# Side-chain changes in a minibinder against a polyhydroxyalkanoic acid system protein

The target was a polyhydroxyalkanoic acid system family protein from Candidatus Thiosymbion oneisti, possibly a single domain of it.

Target sequence: MANIRIQRTHKLGTEKARVQVEAFARSLKEELQIDYEWDGNRLIFKRTGASGSLEVGVDSLELDIELGLSLSLLAGTIEKDINKKLDAALK

Starting 64-residue minibinder: QNEFEKLLAELRDAYEIFLKLRGKKMSEERRRRIVEKLDEVFEEAEESKNIEEFIEKFAKVVNQ

Computed backbone of the complex, before any changes:
């Protein structure tokens, strides 16, 4: 089991940050085949072998994704991809 | 075995994800060679049914 935890700061405010996070989530859905849904300002991720959430604050994003055994073997690759996508979303 | 079959399905899923994440970033020749290595890992695993060896060989290829 592997855990990907990433934190970012931003100056977008919650509403603009949610828009950018939605774009991030759509990109992640295409590449990782992971479904998502909103629960307030928390984006919930689900698929077989992976689950997690992204909490959107007024000036922060906190991502936590847990990988099952098989996807844990790709944890480094997945984390690099997520970091790239988050950087793009917050540019 | 039931356990082996579950692992086989899970690693096939991981294989597809790996190609989506890394396949775009490598040359066609390198991608082809990695695909050949992974196909070989899966073929060997289906014959031997050795779970531990399957995981080790898969991880070696995707993390090189």

The site was mostly helical. It comprised a hydrophobic patch (including target Leu32, Leu71, Leu73, Leu74 and Ile78) and polar residues such as Glu31, Gln33, Arg47, Ser70 and Thr77. The binder met it with helices 1 and 3.

All structures and outcomes were computed, and none was measured in a laboratory. Each round mutated the incumbent, the best binder so far, and was compared with it.

## 1. Leu21 to Thr and Ile55 to Lys

Mutating Leu21 to Thr and Ile55 to Lys greatly reduced predicted binding. In helix 1, Leu21 had rested against target Glu31, Leu32, Thr77, Ile78 and Asp81; the shorter threonine kept only Asp81. In helix 3, lysine only grazed target Leu73, which isoleucine had covered. Either loss of nonpolar packing could have been responsible.

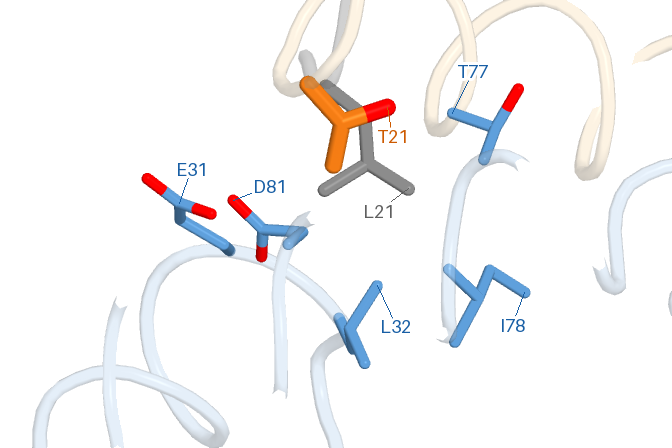
Leu21 to Thr beside target Glu31, Leu32, Thr77, Ile78 and Asp81, with the old side chain gray, the new one orange and target residues blue. Only one of the repeated predictions is pictured each time, with dashes for its possible hydrogen bonds; the text counts only contacts that most of the models share.

## 2. Ala14 to Gly and Asn63 to Asp

With Ala14 to Gly and Asn63 to Asp, the modelled interaction became much weaker, and the binder had no reliable placement. Ala14 had lightly touched target Ser70, Leu71 and Leu74, while Asn63 had hydrogen-bonded to the backbone of target Leu73. Glycine may have loosened helix 1, or aspartate, lacking a side-chain donor, may have broken that bond.

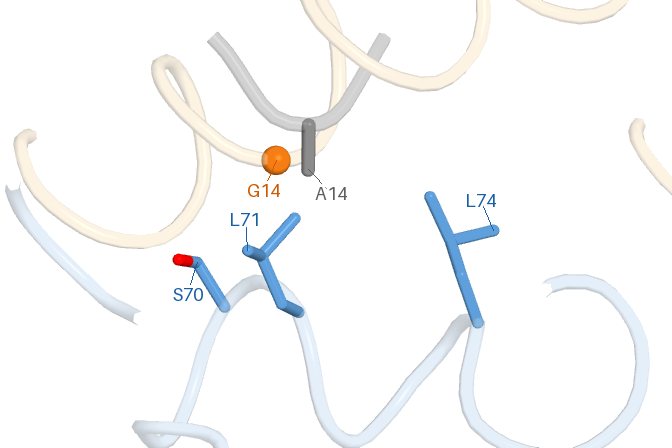
Ala14 to Gly near target Ser70, Leu71 and Leu74.

## 3. Phe18 to Ala

Phe18 to Ala had a strongly negative predicted effect. The ring had lain against target Leu74, and without it no dependable binding mode emerged. A methyl group probably could not fill the same hydrophobic space.

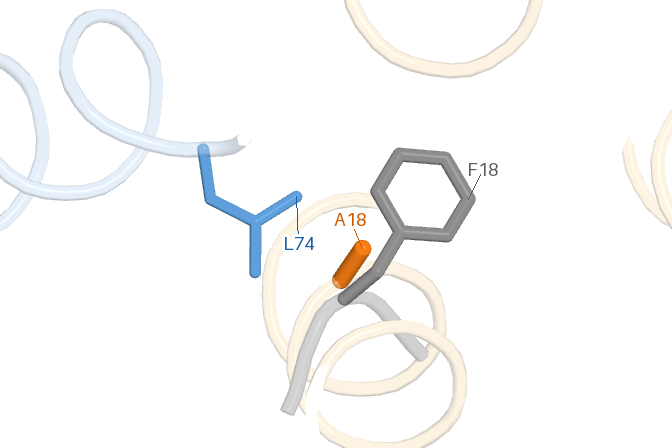
Phe18 to Ala beside target Leu74.

## 4. Glu16 to Lys

Glu16 to Lys left predicted binding essentially unchanged, and the incumbent stayed. This helix 1 glutamate had only brushed target Gln33, and lysine made no lasting contact. Binder Ile17 also lost its packing against Gln33, apparently at little cost.

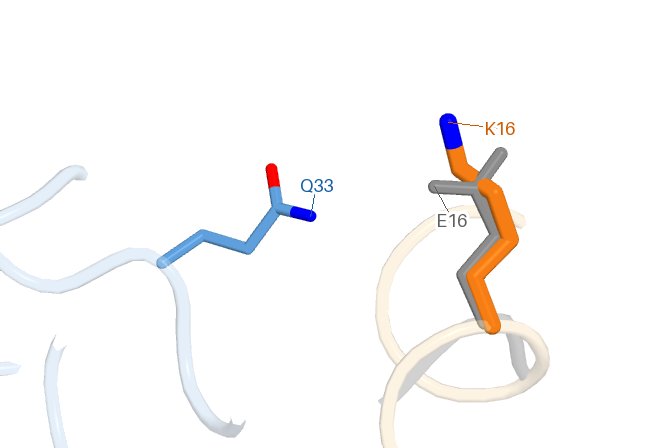
Glu16 to Lys near target Gln33.

## 5. Leu11 to Phe and Ala14 to Trp

The variant carrying Leu11 to Phe and Ala14 to Trp was far inferior in predicted binding and could not be placed with confidence. Leu11 had packed against target Ser70, with Ala14 close by. One or both aromatic replacements may have been too bulky for this part of the interface.

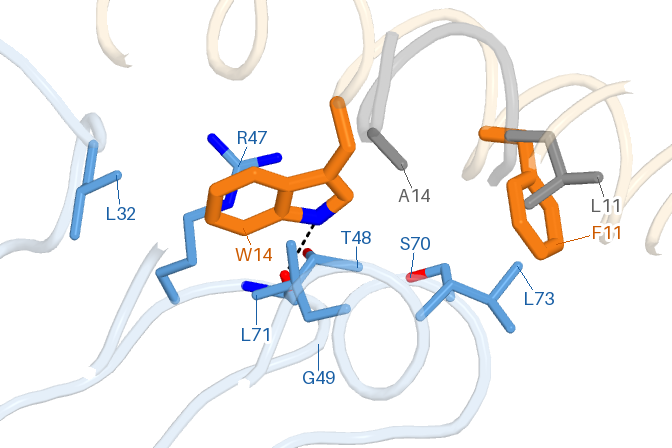
Leu11 to Phe and Ala14 to Trp near target Leu32, Arg47, Ser70, Leu71 and Leu73.

## 6. Phe58 to Ile

Phe58 to Ile sharply weakened the modelled interaction, leaving the binder's position uncertain. In helix 3, Phe58 had covered target Leu73. Isoleucine is also hydrophobic, so the ring's size and flat shape probably mattered.

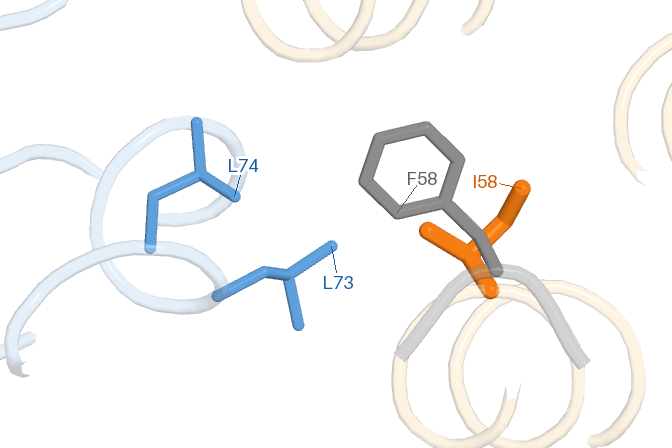
Phe58 to Ile beside target Leu73 and Leu74.

## 7. Asp13 to Ala

After Asp13 to Ala, predicted binding was severely reduced and no convincing complex formed. The mutation removed the carboxylate that had made a salt bridge from helix 1 to target Arg47, suggesting that this charge pair helped anchor the binder.

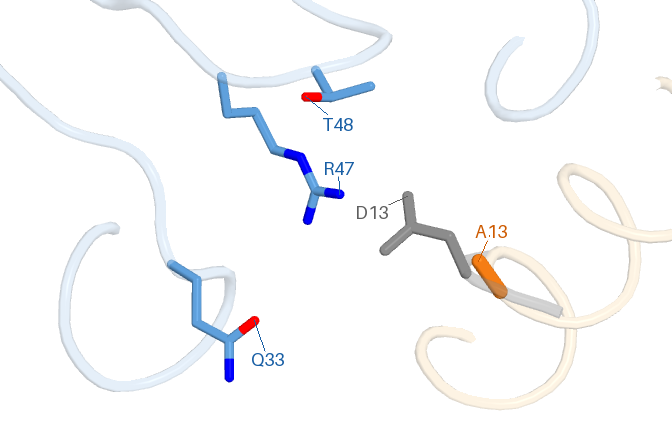
Asp13 to Ala near target Gln33, Arg47 and Thr48.

## 8. Glu47 to Lys and Ser48 to Asp

Glu47 to Lys with Ser48 to Asp had a neutral predicted effect and was not retained. Both positions lay in binder helix 2 and made no persistent target contact before or after, which probably explained their tolerance of altered charge.

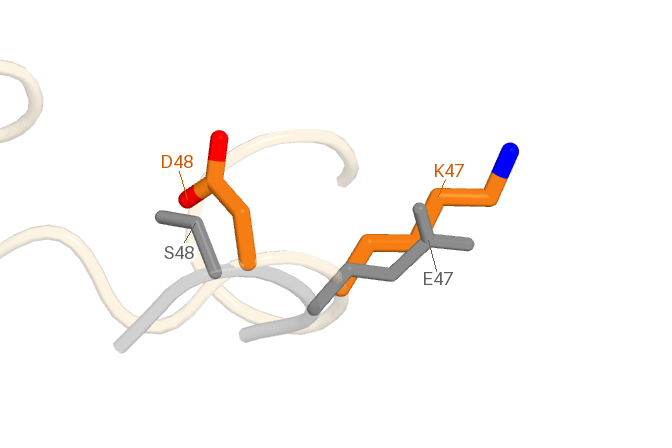
Binder mutations Glu47 to Lys and Ser48 to Asp, with no target residue close enough to draw.

## 9. Lys25 to Met and Phe58 to Leu

Combining Lys25 to Met with Phe58 to Leu made the modelled interaction far weaker, with no trustworthy placement. Methionine removed a positive charge near target Lys84, which in principle should relieve repulsion. However, leucine removed the ring against target Leu73. Round 6 made that the likelier cause, although the mutations were not separated.

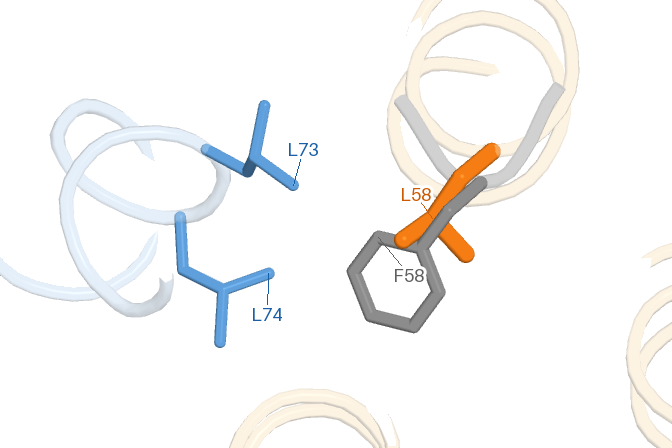
Phe58 to Leu beside target Leu73 and Leu74.

## 10. Glu10 to Pro and Val62 to Leu

The predicted effect of Glu10 to Pro and Val62 to Leu was strongly negative. Proline lost the glutamate's hydrogen bond to target Ser70, while leucine packed against target Leu74 as valine had. Binder Asn63 lost its backbone hydrogen bond, and Ile17 its contact with target Gln33. Proline may have distorted helix 1, or the larger leucine may have displaced helix 3.

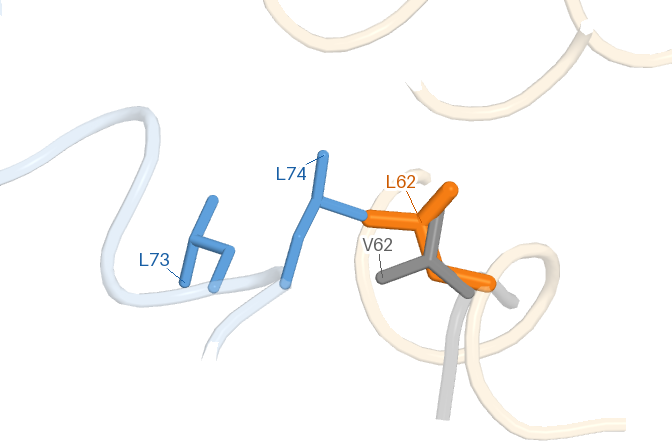
Val62 to Leu beside target Leu73 and Leu74.

## 11. Lys20 to Arg and Lys24 to Pro

Lys20 to Arg and Lys24 to Pro improved predicted binding, and this variant became the incumbent. In helix 1, Lys20 had merely skimmed target Glu30, Glu31 and Gln33, whereas arginine packed against Gln33, perhaps aided by its broad guanidinium group. Proline gave up the salt bridge from Lys24 to target Glu31. That bridge was therefore dispensable here, but neither mutation could be credited alone.

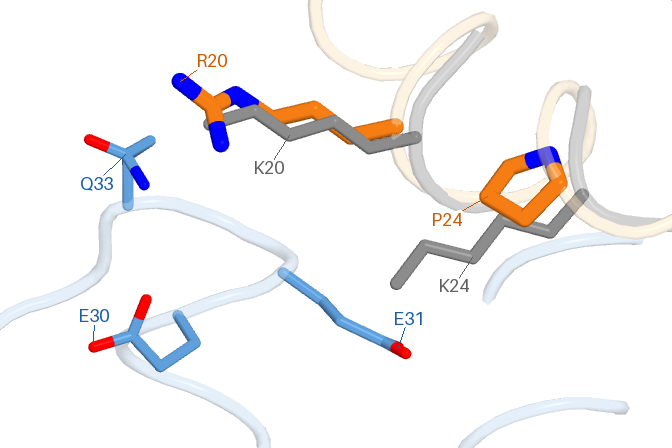
Lys20 to Arg and Lys24 to Pro near target Glu30, Glu31 and Gln33.

## 12. Leu11 to Tyr and Ala14 to Asp

Leu11 to Tyr with Ala14 to Asp greatly reduced predicted binding and left the binding mode unresolved. In the incumbent, both original residues packed against target Ser70. Tyrosine may have crowded this spot, or aspartate may have buried a charge beside the target's leucines.

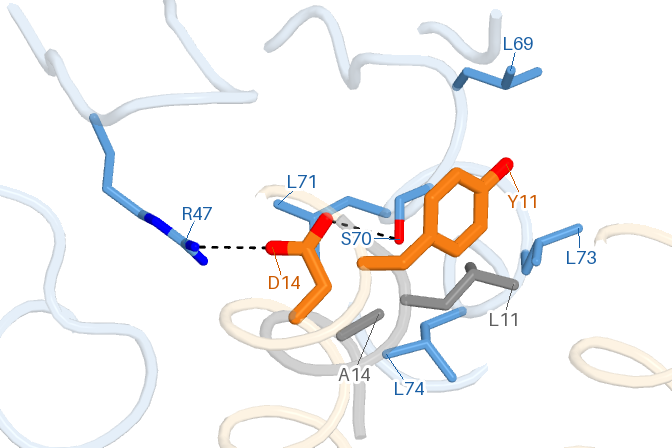
Leu11 to Tyr and Ala14 to Asp near target Arg47, Ser70, Leu71, Leu73 and Leu74.

## 13. Ser48 to Thr

With binder Ser48 to Thr, the modelled interaction stayed about the same, and the incumbent was kept. Neither side chain engaged the target from helix 2, consistent with round 8.

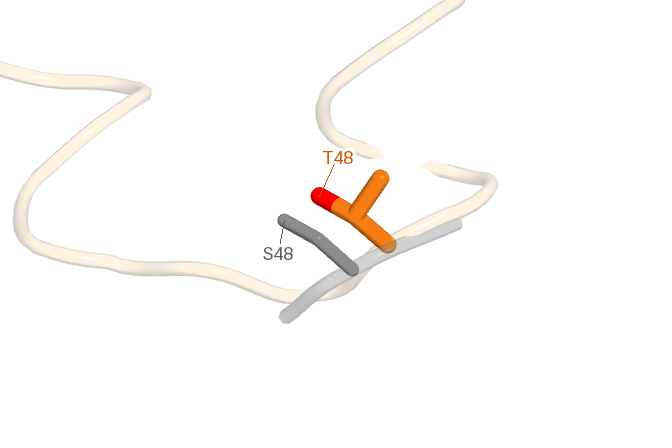
Binder mutation Ser48 to Thr, with no target residue close enough to draw.

## 14. Glu10 to Gly

Glu10 to Gly strengthened the modelled interaction and was carried forward. Glutamate had hydrogen-bonded to target Ser70, which glycine scarcely reached. The contacts did not explain the gain, but they suggested that losing this bond was not what harmed round 10.

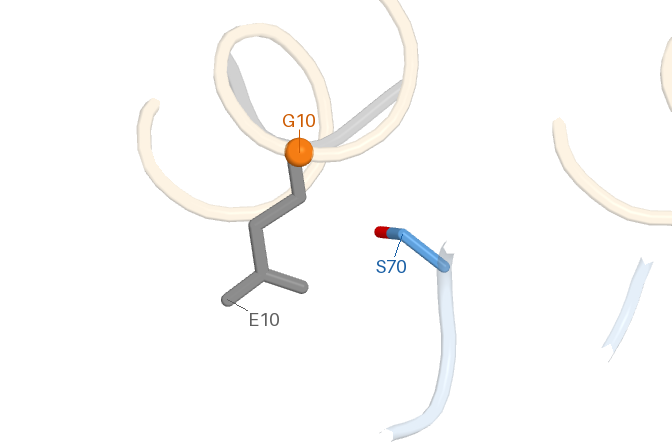
Glu10 to Gly near target Ser70.

## 15. Phe18 to Leu

Phe18 to Leu was far inferior to the incumbent in predicted binding. The packing against target Leu74 gave way to an uncertain placement, as with alanine in round 3. Even a sizeable aliphatic side chain seemed unable to replace the ring.

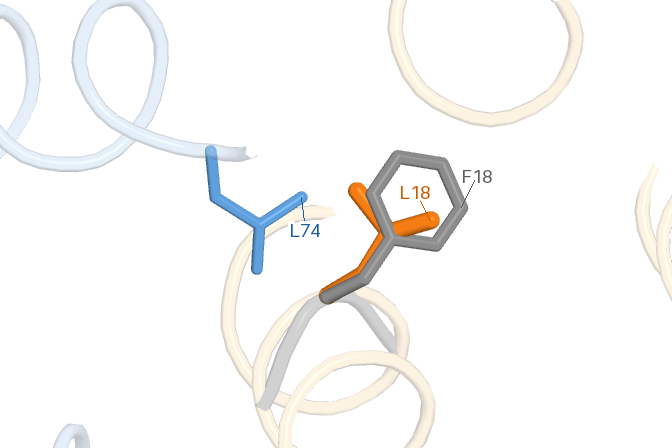
Phe18 to Leu beside target Leu74.

## 16. Asp13 to Ala

On the current incumbent, Asp13 to Ala again had a large negative predicted effect. This time the binder remained placed, but alanine made only marginal contact with target Arg47, and binder Ala14 shifted its packing from target Ser70 to Leu74. The lost salt bridge was the probable cause in both backgrounds.

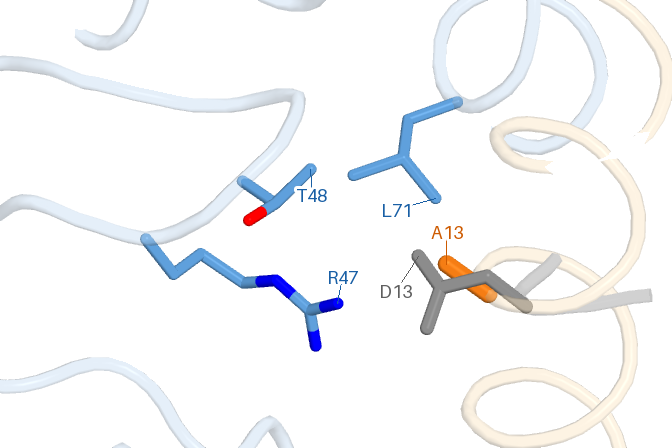
Asp13 to Ala near target Arg47, Thr48 and Leu71.

## 17. Asp13 to Glu and Asn63 to Ile

Asp13 to Glu with Asn63 to Ile reduced predicted binding. Glutamate preserved the salt bridge to target Arg47, but isoleucine lost the hydrogen bond to the target's Leu73 backbone. Helix 1 contacts also rearranged: Ala14 moved from target Ser70 to Leu74, Arg20 moved from Gln33 to Glu31, and Leu21 lost Leu32. Either the longer acid or the missing bond could have accounted for the decline.

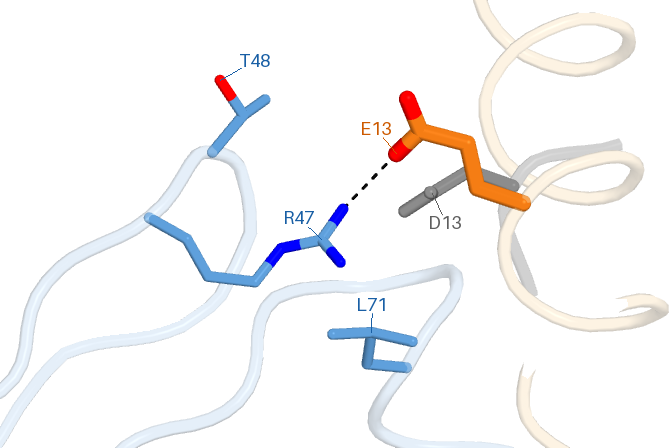
Asp13 to Glu near target Arg47, Thr48 and Leu71.

## Final design and preferences of the target

The best design came from round 14 and carried Glu10 to Gly, Lys20 to Arg and Lys24 to Pro. Its predicted binding was superior to that of the starting design, and its interface was modelled with confidence.

Final sequence: QNEFEKLLAGLRDAYEIFLRLRGPKMSEERRRRIVEKLDEVFEEAEESKNIEEFIEKFAKVVNQ

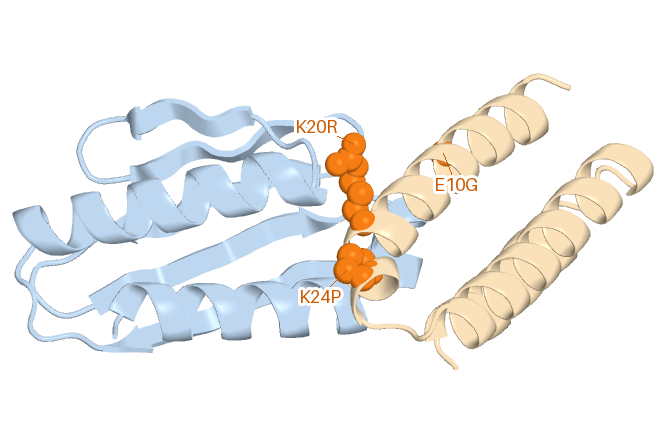
The final complex, with the target pale blue, the binder pale orange and side chains that differ from the start as orange spheres.

The predictions favored phenylalanine at binder positions 18 and 58, against target Leu74 and Leu73, and an acid at position 13, paired with target Arg47. Single mutations supported these preferences most directly. Binder Ile17, never mutated, added hydrophobic packing against target Leu32, Leu71 and Leu74.

Paired mutations suggested keeping Leu11 and a small Ala14 beside target Ser70, nonpolar Leu21, Ile55 and Val62 on the hydrophobic patch, and Asn63 as a backbone hydrogen-bond partner. Glycine was favored at position 10, as was Arg20 together with Pro24, while positions 16, 47 and 48 tolerated the changes tried.

The predictions argued against replacing either phenylalanine with a smaller aliphatic residue or neutralizing Asp13. Less conclusively, they disfavored aromatic bulk at positions 11 and 14, charge at 14 and polar substitutions at 21 and 55.